# Redesigning a minibinder against MazF

The starting design is a helical minibinder of 94 residues that rests its third and fourth helices against MazF, the toxin of the MazE/MazF pair, here from the Terrabacteria group. All structures and binding outcomes are computational estimates, and none has been measured.

Target sequence: MVQSGDIVLIRFPQTNLKEGKLRPALVVANSPHGNEDVLLALISSRIYQTVKGFDIIIKTSDDDYIISGLKVDSVIRLGRLVTIESSIINARLGSISQERLKQVRKNLINWLKIE

Starting binder: NKIIEILVKLLKKASGNVEKVEYFVNYALRLVAKRIEDDDDDSEDLIVYADYLQFRFKRYKKYVKKGDKKNSEIVFEQIVFIFEPILKKILGNQ

Structure prediction before any mutation:
């Protein structure tokens, strides 16, 4: 069972209708009604994709980098969201700190203007 | 699958013993190499899993050598996290 703050490997959809590749993603939220749906945000190693002031970078120098299980500096792409059943999650890589998860949630709330 | 469960249990028991952990890591990597040689449809995903496994074992050795028990235990759990899916993909039918 996965929890908010977990980093997982999943096959993320591509826009060209081809099967996506396995990519890391952050579990942002679980379903509030106890089904197995999870909200994921894509994680990318392409730092140039960062939307400044919105996306969140995990650097190899950060305190929660080791527990994340990531290999390189990475960006949590908060505009690249998908809802999936947790049963299709291929592997768990690690997790982020509670501090970083709070920042992720804050940035998403501000984006959606839900206050 | 009983053989996957046994292998995962044995890996978990090897925690703290780099040579035993290396045995299981190399076992999984050899299985991936064989599957890639067979040009199976799954080979691209297995390459991703193998990259994570190899990277994590290198990091594990580093932390054990430094005597960093906290980080070596964290990374060991990450090795287990990727070891089981590799075995399921190669040895399982699920």
């Amino acid at each position: 069972m996965v929890q908010s703050g977990d980093i997982v490997l999943i096959r993320f959809p591509q826009t060209n209708l081809k099967e996506g590749k396995l990519r890391p993603a952050l579990v942002v939220a679980n379903s509030p009604h106890g089904n197995e749906d999870v909200l994921l945000a894509l994680i990318s190693s392409r730092i140039y994709q960062t939307v400044k002031g919105f996306d969140i970078i995990i650097k190899t120098s950060d305190d929660d980098y080791i527990i994340s299980g990531l290999k390189v500096d990475s960006v949590i792409r908060l505009g690249r969201l998908v809802t999936i059943e947790s049963s299709i999650i291929n592997a768990r890589l690690g997790s982020i700190s509670q501090e970083r998860l709070k920042q992720v949630r804050k940035n998403l709330i501000n984006w959606l203007k839900i206050e | 699958n009983k053989i996957i469960e046994i292998l995962v249990k044995l890996l978990k028991k090897a925690s703290g013993n780099v040579e035993k952990v290396e045995y299981f890591v190399n076992y999984a990597l050899r299985l991936v190499a064989k599957r890639i040689e067979d040009d199976d449809d799954d080979s691209e995903d297995l390459i991703v899993y193998a990259d994570y496994l190899q990277f994590r074992f290198k990091r594990y050795k580093k932390y054990v050598k430094k005597g960093d028990k906290k980080n070596s235990e964290i990374v060991f759990e990450q090795i287990v996290f990727i070891f089981e899916p590799i075995l399921k993909k190669i040895l399982g039918n699920q």

From helix 3, D45 forms a salt bridge with target R11, while Y49, Y52 and F55 together cover target L9, L22, K71 and L93. Binder R56 hydrogen-bonds to the target's L93 backbone, and R59 to its Y65. From helix 4, Q78 hydrogen-bonds to the backbone of target I66 and I67, with F81 against target R92 and P85 against target A91. Each trial changes the baseline, the best design so far.

## Trial 1: R59F and I82V

When introduced into this binder, R59F and I82V are predicted to impair binding. In helix 3, R59 hydrogen-bonds to target Y65, which phenylalanine cannot do; in helix 4, valine shortens a side chain that only grazes target A91. The variant cannot be placed reliably on the target, so its contacts offer no explanation.

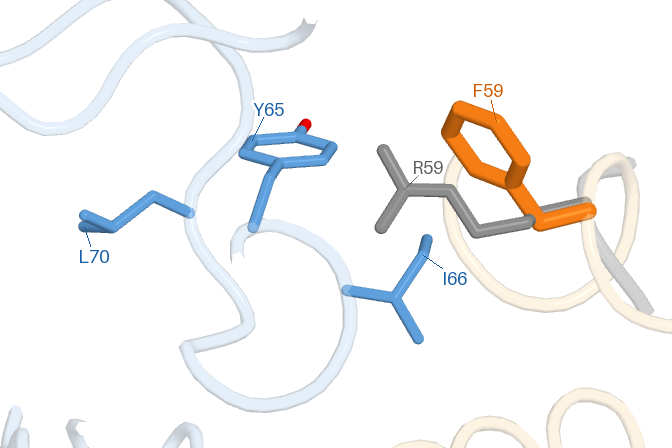
R59F near target Y65, I66 and L70, with the old side chain gray, the new one orange and target residues blue. These views use one predicted model apiece and draw its polar contacts as dashes; only those that persist from model to model count as bonds in the text.

## Trial 2: N71W and I82F

Carrying N71W and I82F, the design is expected to be a weaker binder than the baseline. Both helix 4 positions gain contact: W71 settles against target I66, and F82 reaches target L9, A91 and L93. However, binder Q78 loses its hydrogen bond to the target's I67 backbone, and F81 leaves target R92. The added bulk may unseat the helix.

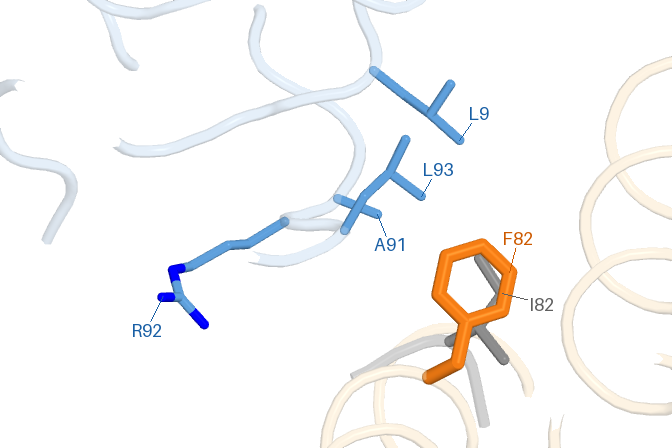
I82F beside target L9, A91, R92 and L93.

## Trial 3: Y49M and F81W

Y49M and F81W within the binding region strongly favor predicted binding. In helix 3, the flexible methionine keeps tyrosine's contact with target L22 but gives up L9. In helix 4, tryptophan lies against target R92 as phenylalanine did, and its broader ring should suit arginine's flat, charged end. Binder D51 also gains a salt bridge to target K71. The credit cannot be divided, and both changes enter the baseline.

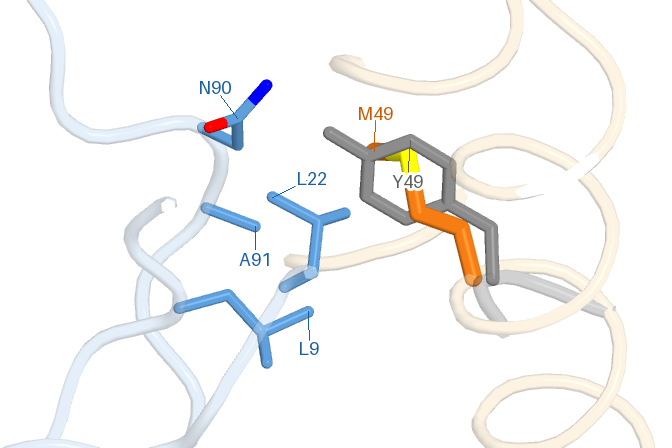
Y49M among target L9, L22, N90 and A91.

## Trial 4: R59Q and K66E

Within the binder, R59Q and K66E increase the predicted affinity. Glutamine gives up the hydrogen bond to target Y65 and only brushes Y65 and I66. Binder position 66, also in helix 3, has no stable target contact before or after. Elsewhere, R56 moves from target L93 to the G69 backbone and binder K89 hydrogen-bonds to target N90, while the D51 bridge lapses. Shedding positive charge may help against this basic surface. Both changes carry forward.

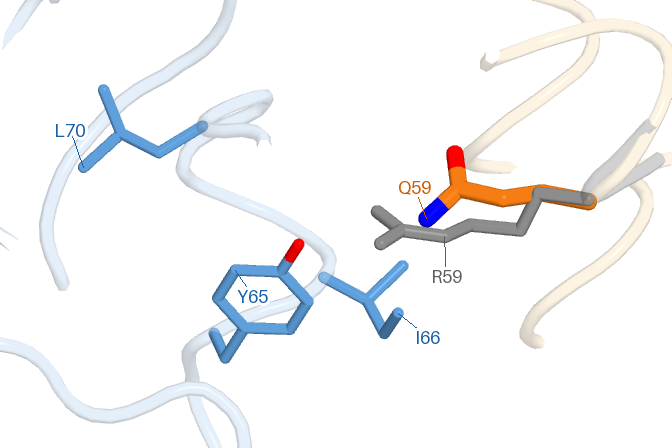
R59Q near target Y65, I66 and L70.

## Trial 5: W81N and P85A

Under W81N and P85A, predicted affinity goes down sharply. In the baseline, W81 spreads across target R92, L93 and G94, whereas asparagine scarcely reaches R92. Alanine keeps proline's contact with target A91, so losing the ring's coverage of this strand is the likelier cause.

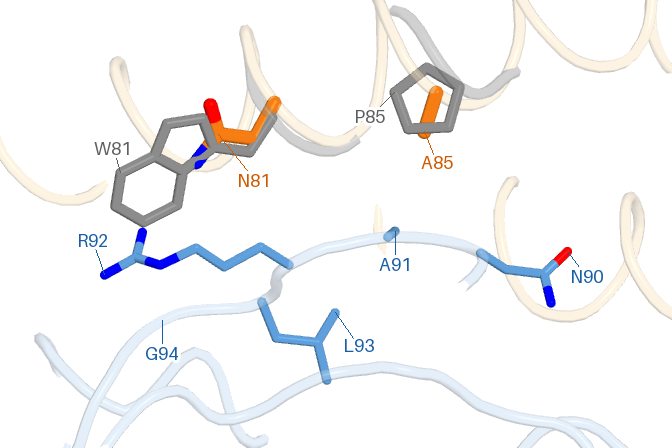
W81N and P85A along the target strand from N90 to G94.

## Trial 6: F55Y and N71Y

Introducing F55Y and N71Y is predicted to impair binding. Y55 stays against target K71 and adds a hydrogen bond to target Y65. Binder Y71 rests on target I66, as asparagine now does in the baseline. No contact is visibly lost, so the structure leaves the decline unexplained.

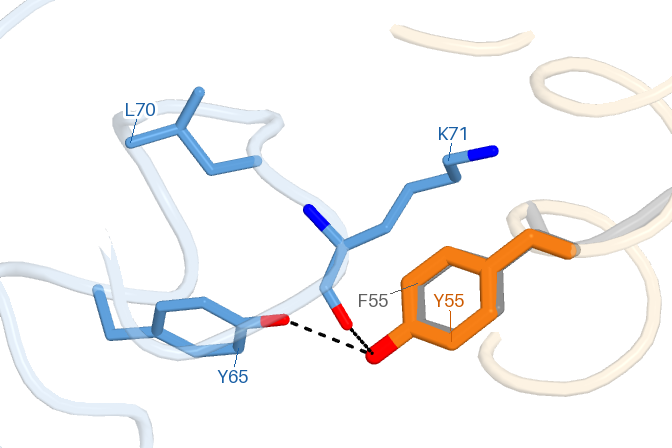
F55Y beside target Y65, L70 and K71.

## Trial 7: F55Y and P85S

With F55Y and P85S, the design is predicted to be a weaker binder than the baseline. Tyrosine again bonds to target Y65, serine keeps proline's contact with target A91, and the D51 bridge returns. Each change puts a hydroxyl on a nonpolar side chain's site, and stripping water from those groups may cost more than the new interactions repay.

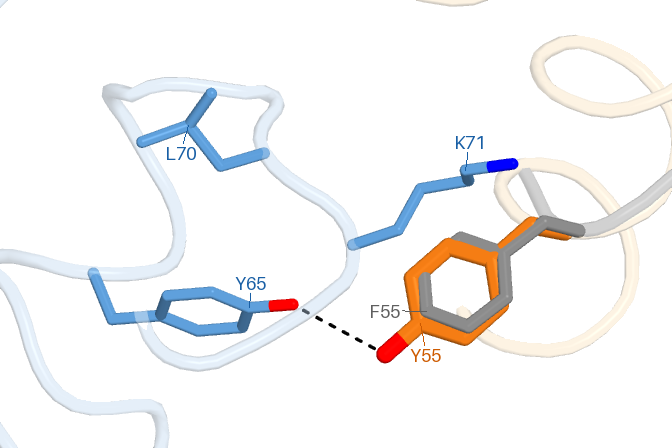
F55Y with target Y65, L70 and K71.

## Trial 8: M49Y and P85G

M49Y and P85G strongly disfavor binding in the prediction. The restored tyrosine extends beyond target L22 to L9 and A91 and hydrogen-bonds to N90, while binder K89 loses its own bond to N90. Glycine gives up proline's contact with A91 and only skims N90. Crowding at position 49, a looser helix 4, or both could be responsible.

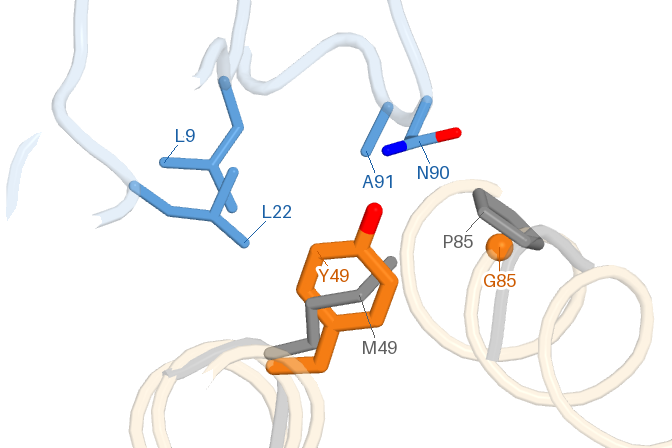
M49Y and P85G around target L9, L22, N90 and A91.

## Trial 9: D45E and F55R

Together, D45E and F55R greatly decrease the predicted affinity. Glutamate preserves aspartate's salt bridge to target R11 and its contact with L22. Arginine still lies against target K71, but now brings positive charge close to that lysine, making repulsion the likely problem. Binder M49 and K89 also lose hold of target L22 and N90, although the D51 bridge forms.

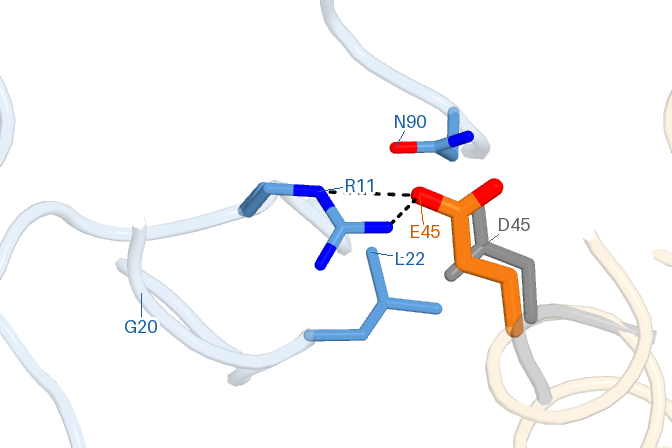
D45E near target R11, G20, L22 and N90.

## Trial 10: W81D and P85A

Under W81D and P85A, expected affinity falls. Aspartate trades tryptophan's broad coverage for a salt bridge with target R92, and alanine again contacts target A91. The fall is smaller than in trial 5, which differs only in having asparagine at 81, so the charge pairing probably recovers part of what the ring supplies.

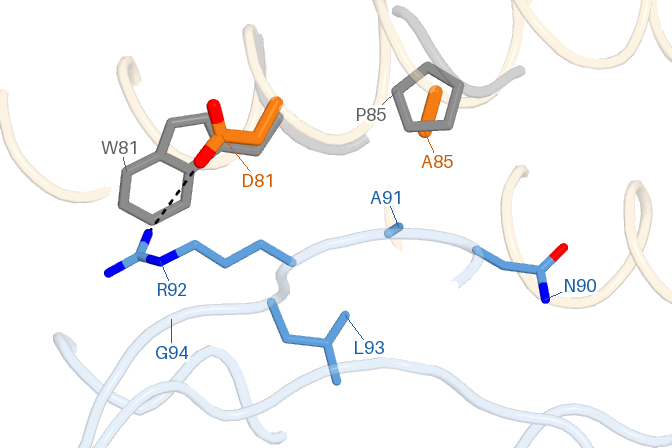
W81D and P85A beside target N90, A91, R92, L93 and G94.

## Trial 11: D51T and F55Y

When placed in this binder, D51T and F55Y are predicted to impair binding severely. Threonine sits closer against target K71 than the baseline aspartate, but cannot form the salt bridge seen in several other variants. Y55 again bonds to target Y65. The other F55Y pairs lose less, which suggests that an acid near K71 is worth keeping.

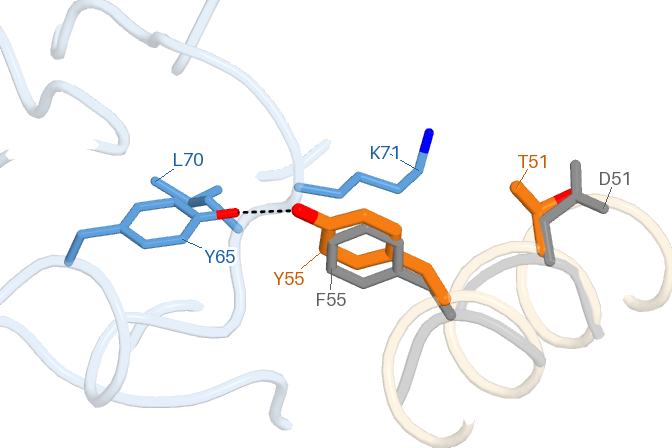
F55Y and D51T with target Y65, L70 and K71.

## Trial 12: M49F and Y52W

Carrying M49F and Y52W, the binder is computed to be weaker than the baseline. F49 reaches past target L22 to L9, N90 and A91. W52 keeps target K71 and L93 but exchanges L9 for L70. As with tyrosine at 49, binder K89 loses its bond to target N90, so a ring here may intrude on that corner.

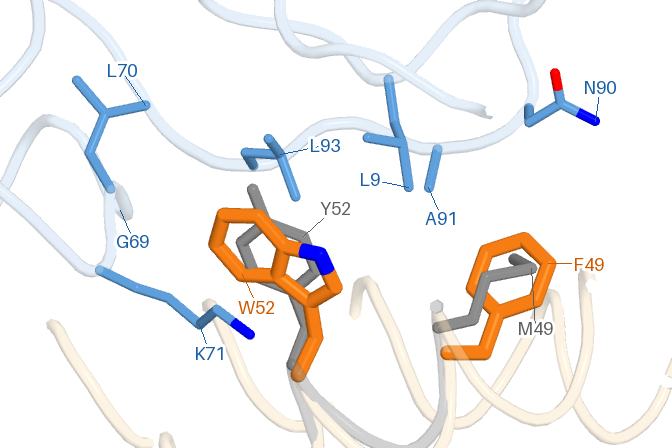
Y52W and M49F among target L9, L70, K71, N90, A91 and L93.

## Trial 13: Y63W and V75H

Y63W and V75H disfavor predicted binding. Tyrosine in helix 3 rests on target I66, but tryptophan makes no lasting contact. Histidine in helix 4 moves onto I66, which valine only grazes, and binder R56 shifts toward target L93. A polar imidazole may be a poor substitute for tyrosine's ring against isoleucine.

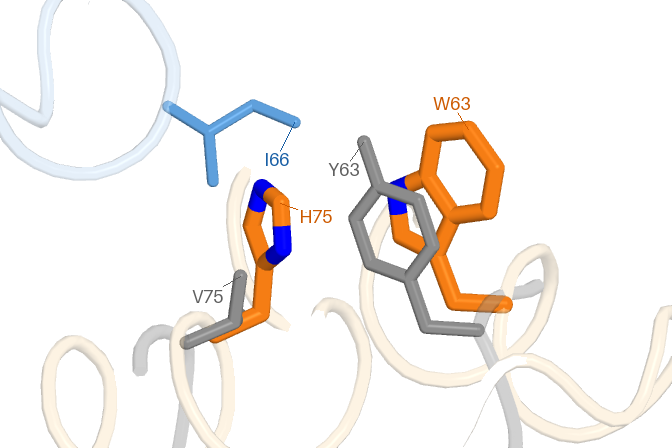
Y63W and V75H around target I66.

## Trial 14: V48T and W81D

The V48T and W81D changes decrease the modelled affinity. Valine in helix 3 nestles against target L22, whereas the similarly shaped but polar threonine only brushes L9 and L22. D81 again pairs with target R92 and leaves L93 and G94 uncovered. Both changes give up nonpolar contact, and either could contribute.

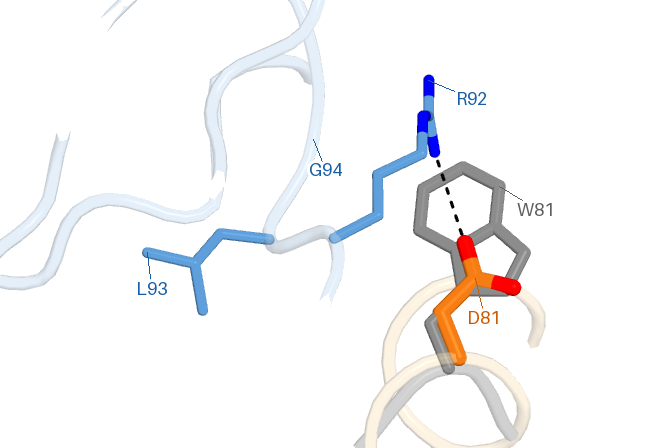
W81D beside target R92, L93 and G94.

## Trial 15: N71M and P85M

Under N71M and P85M, predicted affinity drops steeply. Long side chains replace the compact asparagine on target I66 and proline on target A91. Helix 4 may lack room for them, but the variant has no dependable modelled position on the target, so this is conjecture.

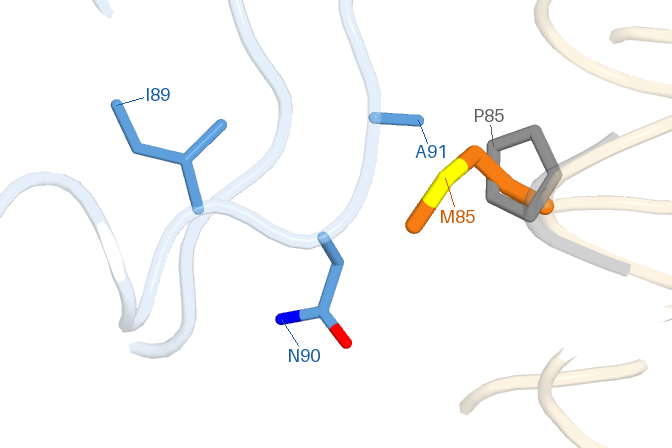
P85M near target I89, N90 and A91.

## Trial 16: L10K and D45E

When introduced into this binder, L10K and D45E are predicted to improve binding. Position 10, in helix 1, makes no persistent target contact either way. E45 retains target R11 and L22, binder E44 now also bridges to R11, and D51 pairs with target K71. These salt bridges apparently outweigh the contacts lost by binder M49, Y52 and K89 with target L22, L9 and N90. Neither change is isolated, but the result points to F55R as the trouble in trial 9. Both join the baseline.

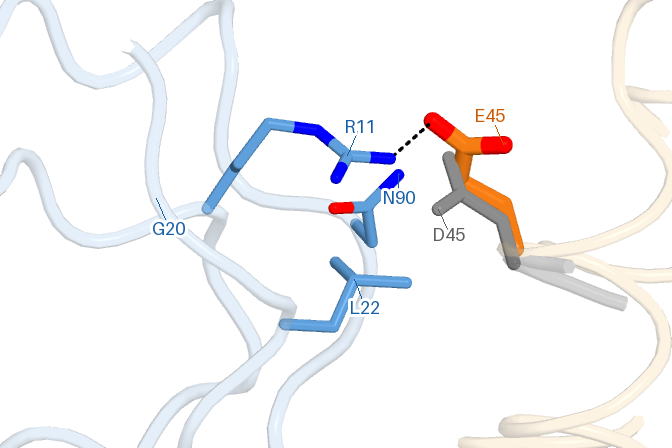
D45E with target R11, G20, L22 and N90.

## Trial 17: R56F and P85A

With R56F and P85A, the design is predicted to bind about as well as the baseline. Phenylalanine loses arginine's hydrogen bond to the target's G69 backbone but lies against G69 and L93, and alanine keeps the contact with target A91. Binder Y52 and F55 add contacts with target L9 and L70, and Q78 bonds to the target's L93 backbone. Gains and losses seem to cancel, and the baseline stays.

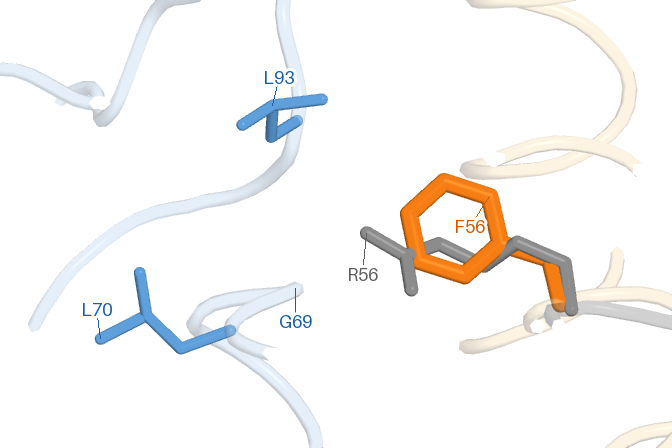
R56F beside target G69, L70 and L93.

## What this target wants

The best design comes from trial 16 and carries L10K, D45E, Y49M, R59Q, K66E and F81W. Its interface is modelled with confidence, and it is predicted to bind far better than the start.

Final binder: NKIIEILVKKLKKASGNVEKVEYFVNYALRLVAKRIEDDDDDSEELIVMADYLQFRFKQYKKYVKEGDKKNSEIVFEQIVWIFEPILKKILGNQ

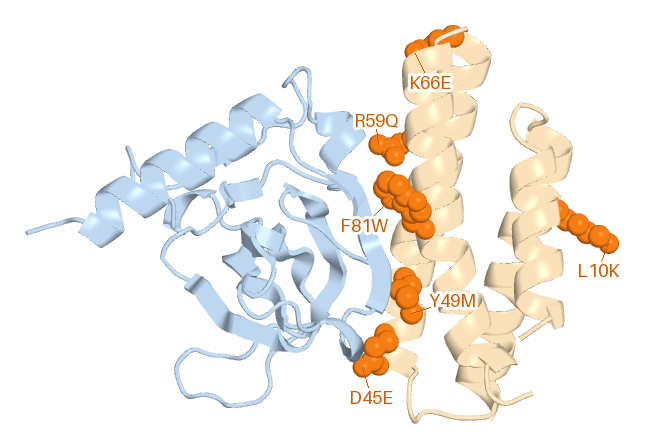
The final complex, with the target pale blue, the binder pale orange and side chains that differ from the start as orange spheres.

Because the changes come in pairs, preferences at single positions remain inferences. Along helix 3, the predictions favor acids facing the target's basic residues: E44 and E45 at R11, and D51 at K71. They also favor nonpolar V48 against target L9 and L22, methionine over a ring at 49, and aromatic Y52 and F55 against target K71. Position 56 appears to accept arginine or phenylalanine, and 59 can do without its bond to target Y65.

Around target I66 and I67, the favored design keeps binder Y63, N71 and I74, with Q78 bonding to the backbone. Further along helix 4, the predictions favor tryptophan at 81 across target R92 to G94 and a compact residue at 85 against A91, either proline or possibly alanine.

They argue against arginine or tyrosine at 55, losing the acid at 51, small polar residues at 81, and extra bulk at 71, 82 or 85. Several variants add contacts yet are predicted to bind less well, so matching charge and fit seems to matter more here than touching more of the target.